# Nanobody design against a Bathyarchaeota glutaredoxin domain protein

Target, a glutaredoxin domain-containing protein from Candidatus Bathyarchaeota: MKSGPRVYTLPDCPLCDSLKGWLRARGIEFEERPFDTEAQLDLIMRNVFGNPPVLEAESRVAPSEELFPGEVLDEERVMEVLRAEEA

Starting nanobody, numbered sequentially along the chain: QVQLVESGGGLVQAGGSLRLSCAASGSLSIILGMGWYRQAPGKERELVAAINIFGKTDYADSVKGRFTISRDNAKNTVYLQMNSLKPEDTAVYYCNFVTPDPDSPYLLIEDYWGKGTPVTVSS

Folding the sequences together gives this model.
């Protein structure tokens, strides 16, 4: 896995925009990858089941269902995933 | 409408075993993955075990070597064999099935959750 977090997104995705905006406001750089068939298969193979946005760090992956409980961004959960990148 | 029904929970002494089952009622399309989660009072829900459509399993570190997830695709049923149970395993256990959304152009997924089955491990 390359260094730095990755965000899997769709084009018309308000939650994707919310996560990206939150990350950018905090100066957190990330790679954006389209949530296409190849990405979906990669995630399924790793037992990651969920909808975009998907935040991937070196040792932790979290889909939108984990990041946006009740459609509200869980900032502590985002930071928890990002801290896995540092480990 | 699909409902997940867990069974097999209960009270057991430390060192004992339980086998949880979770079956879907109704028609499901292709099941991409199945899993067991647990939540103890005052704690977050955590993944216990998962199995995907390819048969690949994943376990929480705390249960590796003690718990085994398996499935019966013909019956749309997932199992959790829990051996060498510890008081720390006390929780409500939830099953989860994941299917594709048939109307999504991006193959988005849908979650189904059971109501939970309590497991108490006494010392």
């Amino acid at each position: 896995m390359k260094s730095g977090p990755r965000v899997y997104t769709l084009p018309d995705c308000p939650l994707c925009d919310s996560l990206k905006g939150w990350l950018r406001a905090r100066g957190i750089e990330f790679e954006e990858r389209p949530f296409d068939t190849e990405a979906q298969l990669d995630l399924i193979m790793r037992n990651v089941f969920g909808n975009p946005p998907v935040l991937e760090a070196e040792s932790r992956v979290a889909p939108s269902e984990e990041l946006f409980p009740g459609e509200v961004l869980d900032e502590e959960r985002v930071m928890e995933v990002l801290r896995a990148e540092e480990a | 409408q699909v409902q997940l029904v867990e069974s097999g929970g209960g009270l057991v002494q430390a060192g004992g075993s339980l086998r949880l089952s979770c079956a879907a009622s109704g028609s499901l399309s292709i099941i991409l993955g199945m899993g067991w989660y647990r939540q103890a009072p005052g704690k977050e829900r955590e993944l216990v075990a998962a199995i995907n459509i390819f048969g690949k399993t994943d376990y929480a570190d705390s249960v590796k070597g003690r718990f085994t997830i398996s499935r019966d695709n013909a019956k749309n049923t997932v199992y959790l064999q829990m051996n060498s149970l510890k008081p720390e395993d006390t929780a409500v256990y939830y099953c989860n099935f994941v299917t594709p959304d048939p109307d999504s152009p991006y193959l988005l997924i849908e979650d189904y959750w059971g109501k939970g089955t309590p497991v108490t491990v006494s010392s």

All structures and outcomes here are computed predictions, and none comes from an assay.

## Step 1: E110K

E110K scores level with the starting design, which remains the current lead. The start has no reliable docking position, and after this charge reversal in CDR3, Lys110 finds no lasting partner on the target.

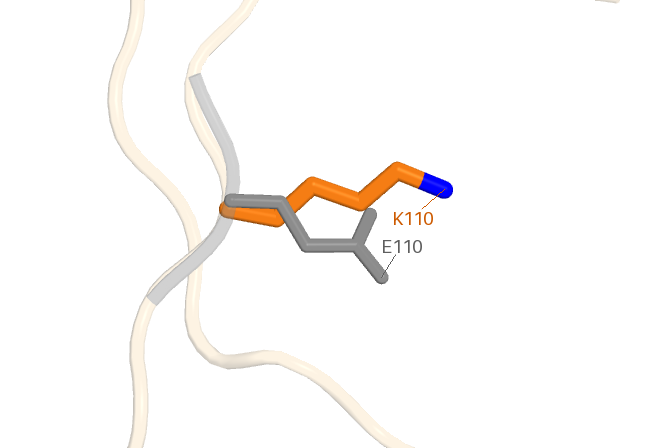
E110K, with the old side chain gray and the new one orange; target residues, blue in these close-ups, are too distant to be drawn here. Each close-up shows one of several predicted models, with close polar atoms joined by dashes; a bond that most other predictions lack is treated as absent in the text.

## Step 2: L107G

Predicted binding is essentially unchanged by L107G, so it is not kept. The mutation removes a hydrophobic CDR3 side chain, but the complex is uncertain both with and without it.

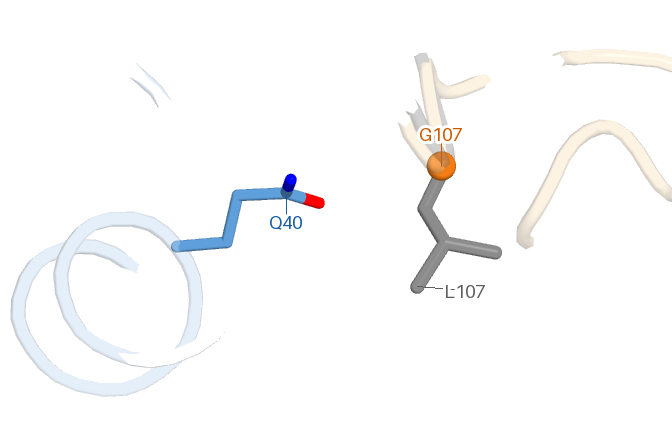
L107G near target Gln40.

## Step 3: I51R + N52D + L107F

I51R + N52D + L107F ranks lower than the start. Two charges enter CDR2 and an aromatic ring enters CDR3. Neither design docks convincingly, so contacts cannot explain the drop.

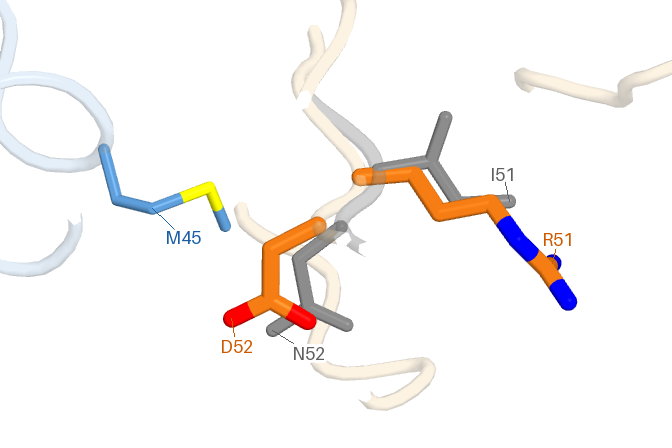
N52D and I51R near target Met45, with the old binder laid onto the new pose.

## Step 4: A50S + L107R + I109R

A50S + L107R + I109R outperforms the start in silico and becomes the current lead. A defined interface appears. In CDR2, Ser50 supplies a hydroxyl that alanine lacks and hydrogen-bonds to target Asn47. In CDR3, Arg107 rests against target Leu10, while Arg109 has no consistent contact. The three mutations arrive together, so none can take sole credit.

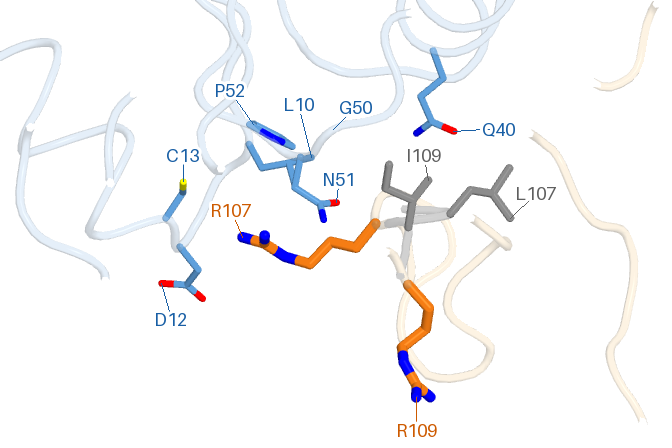
L107R and I109R among target Leu10, Asp12, Cys13, Gln40, Gly50, Asn51 and Pro52.

## Step 5: S50A + D58K + Y106N

S50A + D58K + Y106N brings a predicted loss. Ala50 cannot hydrogen-bond to target Asn47, and Asn106 keeps tyrosine's contact with target Leu10 but loses the backbone bond to target Gln40. Lys58 lies against target Asn47 as aspartate did. The missing bonds plausibly outweigh a new contact between binder Phe54 and target Ile44.

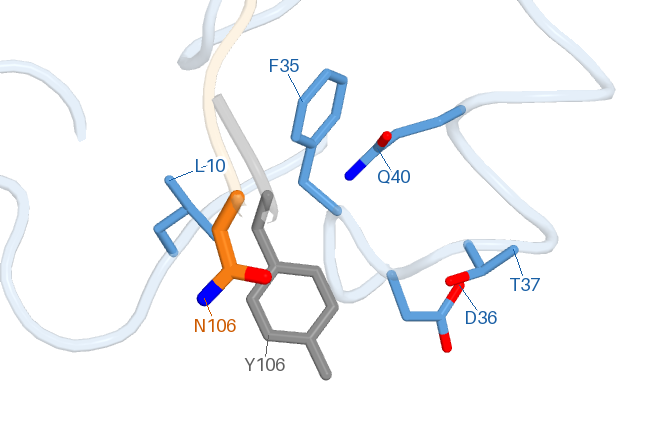
Y106N with target Leu10, Phe35, Asp36, Thr37 and Gln40.

## Step 6: S50P + T57R + R107K

S50P + T57R + R107K scores below the current lead. The docking becomes unreliable. Proline removes the hydroxyl that reached target Asn47 and may distort the binder's strand, though the bulkier Arg57 or the swap to Lys107 could also contribute.

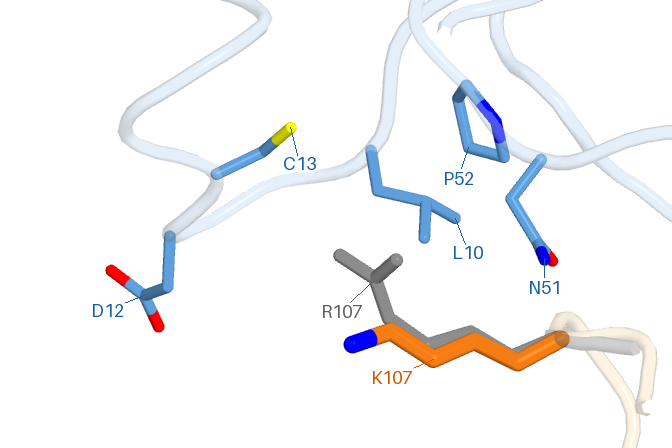
R107K with target Leu10, Asp12, Cys13, Asn51 and Pro52.

## Step 7: D111Q

Predicted binding is improved by D111Q alone, and this design becomes the current lead. CDR3's Asp111 had no stable contact, whereas Gln111 grazes target Gly50 and Glu65. Removing a negative charge near that glutamate may relieve repulsion.

The pose also shifts. Binder Leu108 gives up contacts with target Phe49, Gly50 and Asn51 for Leu10 and Pro52, and binder Tyr106 reaches target Pro11. Binder Arg109 now lies against target Phe35 and Ile44, its backbone bonded to target Asn51.

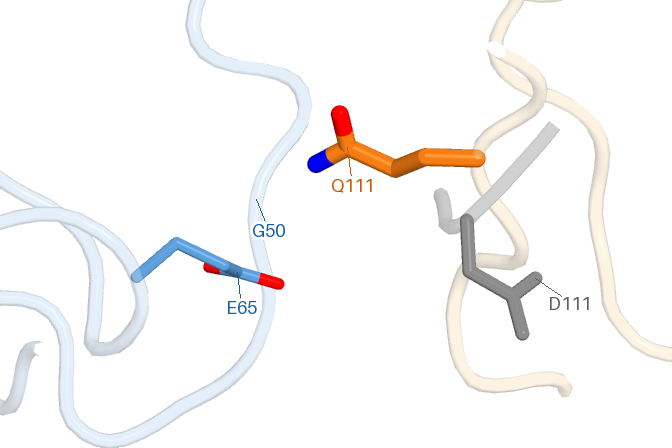
D111Q beside target Gly50 and Glu65.

## Step 8: K56R + Y106L + R109F

K56R + Y106L + R109F underperforms the current lead in silico. Arg56 adds a hydrogen bond to the backbone of target Met45, and Phe109 extends arginine's packing to target Phe49 and Gly50. Leu106, however, loses tyrosine's contact with target Pro11. With more gained than lost, the contacts do not readily explain the result.

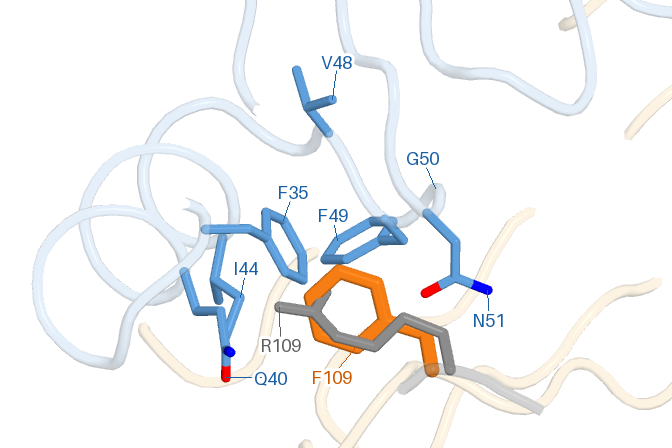
R109F among target Phe35, Gln40, Ile44 and the Val48–Asn51 loop.

## Step 9: L32A + S50Y + F54Y

L32A + S50Y + F54Y produces a large predicted loss. No dependable complex remains. Ala32 shortens the CDR1 side chain that touched target Ile44, Tyr50 may be too large for serine's place beside target Asn47, and Tyr54 adds a hydroxyl to the ring that met target Met45.

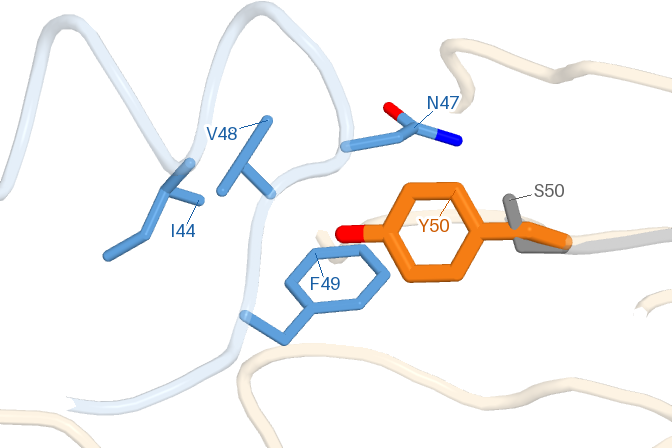
S50Y with target Ile44, Asn47, Val48 and Phe49, the variant laid onto the earlier pose.

## Step 10: S50A + R109I + Q111D

S50A + R109I + Q111D ranks far lower than the current lead. These reversions remove the Ser50 bond to target Asn47, replace the well-seated Arg109 and restore the acid at binder position 111. Only L107R still differs from the start, and it is evidently not enough to define a pose.

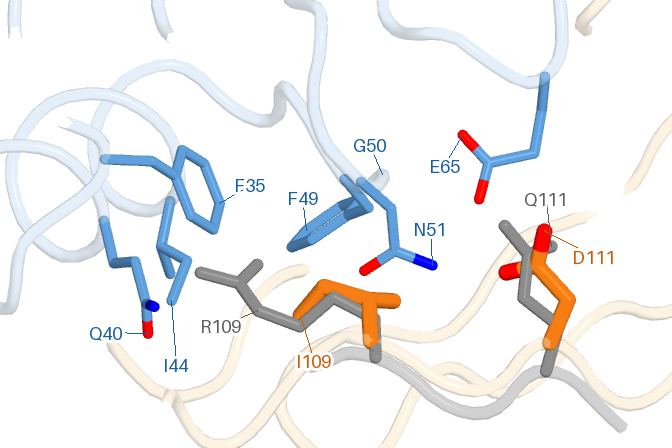
R109I and Q111D with target Phe35, Gln40, Ile44, Phe49, Gly50, Asn51 and Glu65.

## Step 11: N52K + I53L + R109H

With N52K + I53L + R109H, predicted binding is sharply reduced. The binder no longer settles in place. Its Asn52 had hydrogen-bonded to target Asn47 and the backbone of target Ile44 and Met45, a network that a long, charged lysine is unlikely to reproduce. Ile53 had only brushed the target, but His109 alters another well-connected position, so the cause is not isolated.

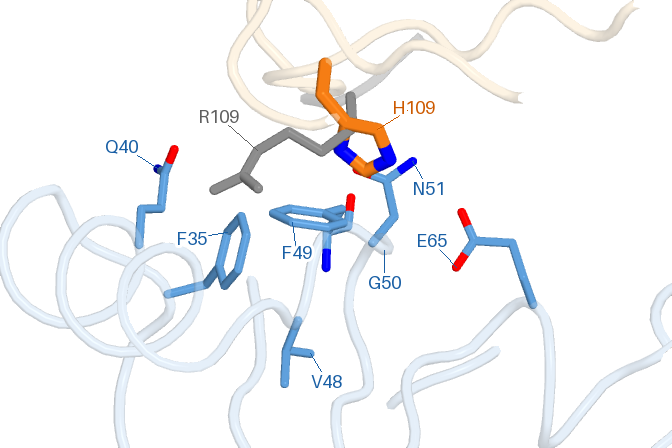
R109H with target Phe35, Gln40, Val48–Asn51 and Glu65, the variant laid onto the earlier pose.

## Step 12: I51F + K56S + R109S

I51F + K56S + R109S scores far below the current lead. The model cannot place this variant with confidence. Ser109 is probably too short to reach target Phe35 and Ile44. Binder Ile51 had only skimmed the target and Lys56 had bonded through its backbone, so their replacements may act by reshaping CDR2.

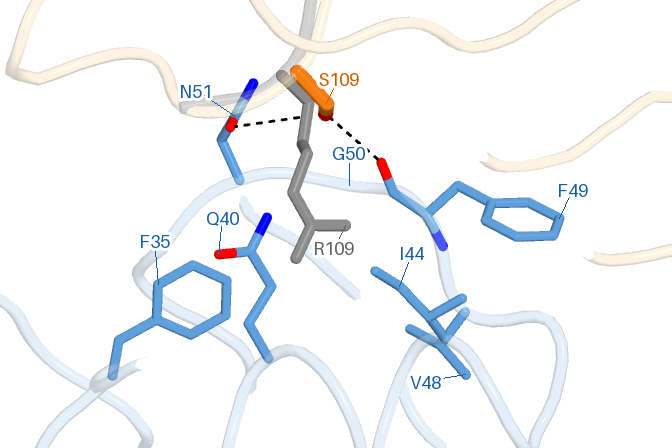
R109S among target Phe35, Gln40, Ile44 and Val48–Asn51.

## Step 13: G33W + I51T + K56L

G33W + I51T + K56L underperforms heavily in silico. The docking again becomes uncertain. CDR1's Gly33 sat just within reach of target Phe49, where tryptophan may not fit. Thr51 and Leu56 also change the CDR2 segment facing target Asn47.

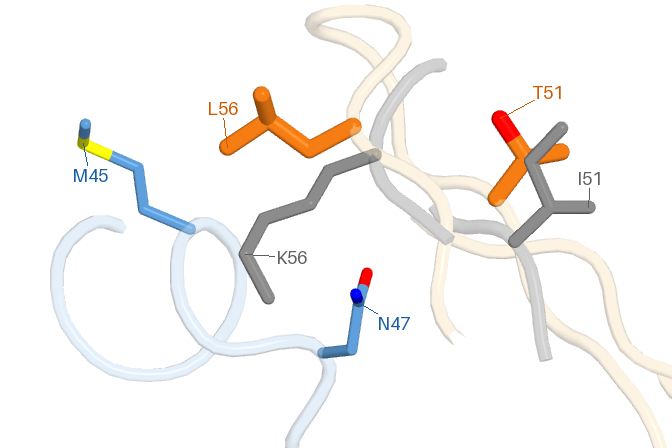
K56L and I51T near target Met45 and Asn47.

## Step 14: S50Y + I51V + N52T

S50Y + I51V + N52T ranks far lower than the current lead. The binder adopts a different pose, with Tyr50 against target Ile44 and Met45, Thr52 against target Leu41 and Met45, and Val51 without a regular partner. The hydrogen bonds from Ser50 and Asn52 are gone, and nonpolar contact appears to be a poor substitute.

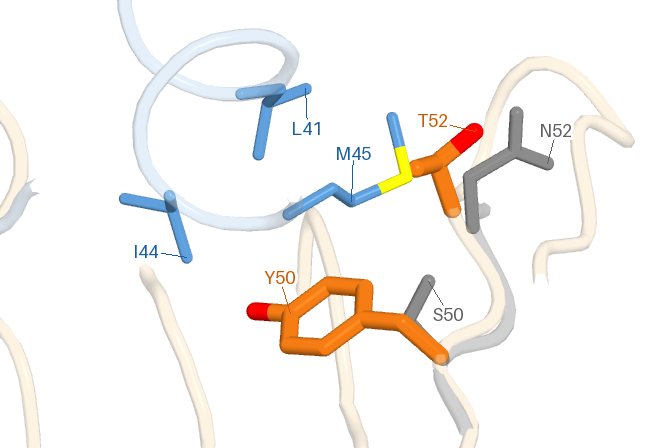
N52T and S50Y with target Leu41, Ile44 and Met45, the old binder laid onto the new pose.

## Step 15: F54G + Y106F + R109N

F54G + Y106F + R109N scores about even with the current lead and is not carried forward. Gly54 retains little of phenylalanine's contact with target Met45, and Phe106 still meets target Leu10 and Pro11 but loses the backbone bond to Gln40. Asn109 trades arginine's packing for hydrogen bonds to target Gln40, Asn51 and the backbone of Phe49 and Gly50. These may offset the losses, suggesting that a suitable neutral side chain can serve here.

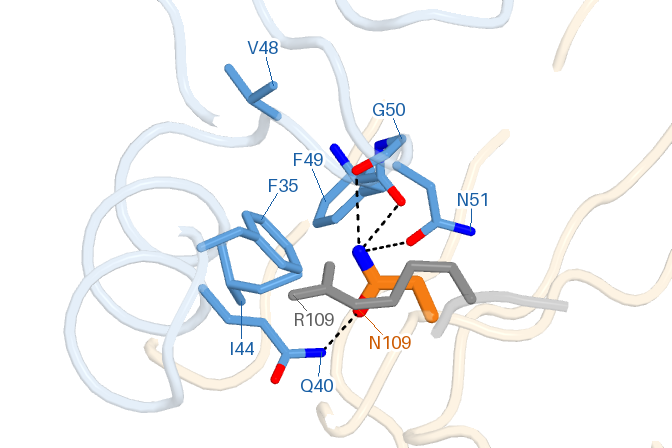
R109N among target Phe35, Gln40, Ile44 and Val48–Asn51.

## Step 16: I30L + K56R + E110K

I30L + K56R + E110K gives a predicted gain and becomes the current lead. Arg56 keeps the backbone bond to target Asn47 and adds one to the backbone of target Met45. Positions 30 and 110 of the binder make no persistent contact before or after. Binder Arg107 picks up target Leu10 and a bond to the backbone of Pro11, while Tyr106 leaves both residues and Leu108 leaves target Pro52.

Arg56 made the same bond in the lower-ranked step 8, and E110K was neutral on the undocked start, so the source of the gain remains open.

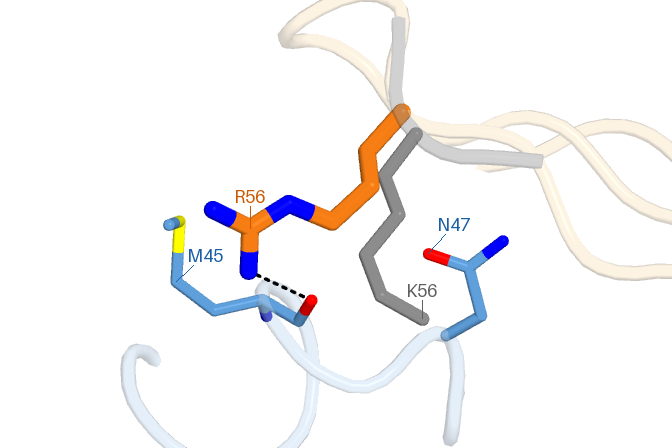
K56R beside target Met45 and Asn47.

## Step 17: P100F

Predicted binding is reduced by P100F, and the mutation is dropped. CDR3's Pro100 had no steady partner, and phenylalanine only grazes target Gln40. Binder Tyr106 loses its bond to that glutamine, Arg107 leaves target Leu10 and Phe54 leaves target Leu41, although Tyr106 and Arg109 gain other contacts. Proline may help by holding the loop in shape.

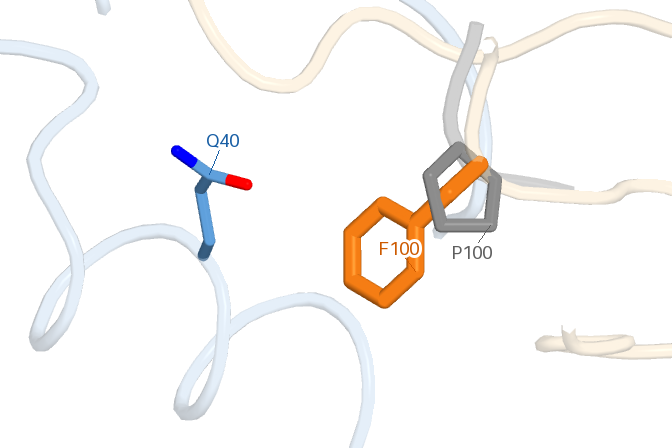
P100F near target Gln40.

## What this target wants from a binder

The best design is that of step 16, carrying I30L + A50S + K56R + L107R + I109R + E110K + D111Q. It ranks far higher than the start, with a moderately confident predicted interface.

Final sequence: QVQLVESGGGLVQAGGSLRLSCAASGSLSLILGMGWYRQAPGKERELVASINIFGRTDYADSVKGRFTISRDNAKNTVYLQMNSLKPEDTAVYYCNFVTPDPDSPYRLRKQYWGKGTPVTVSS

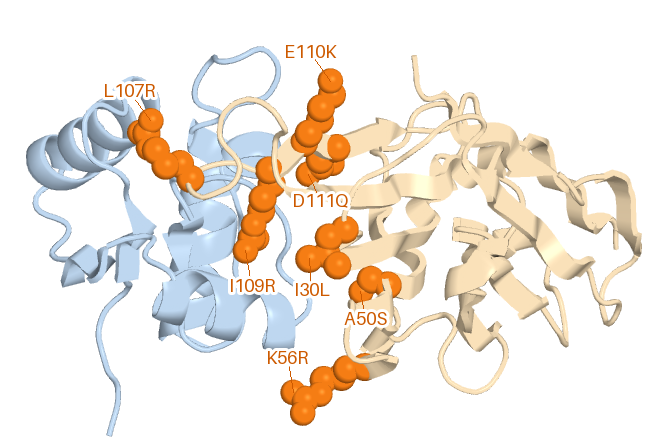
The final complex, with the target pale blue, the binder pale orange and side chains that differ from the start as orange spheres.

The predictions favor compact polar side chains at binder positions 50 and 52, where serine and asparagine hydrogen-bond to target Asn47. Binder Arg56 and Asp58 also meet that residue. Around this polar center, hydrophobic binder residues cover nonpolar target surface: Leu32 on Ile44, Phe54 on Leu41 and Met45, and Val98 on Phe49.

In CDR3, position 109 appears to suit a hydrogen-bond donor with enough reach. Arginine lies against target Phe35, Ile44 and Phe49 and bonds to the backbone of Gln40 and Val48–Gly50, while asparagine is tolerated in one combination. Binder Arg107 engages target Leu10 and Pro11, Tyr106 and Leu108 meet target Gln40 and Asn51 respectively, and framework Glu44 forms a salt bridge with target Arg77.

Single mutations favor neutral glutamine over aspartate at binder position 111, near target Glu65, and proline over phenylalanine at 100. Less certainly, because they appear only in combinations, the predictions disfavor bulky residues at binder positions 33 and 50, proline at 50, replacing Asn52, and isoleucine, phenylalanine, histidine or serine at 109.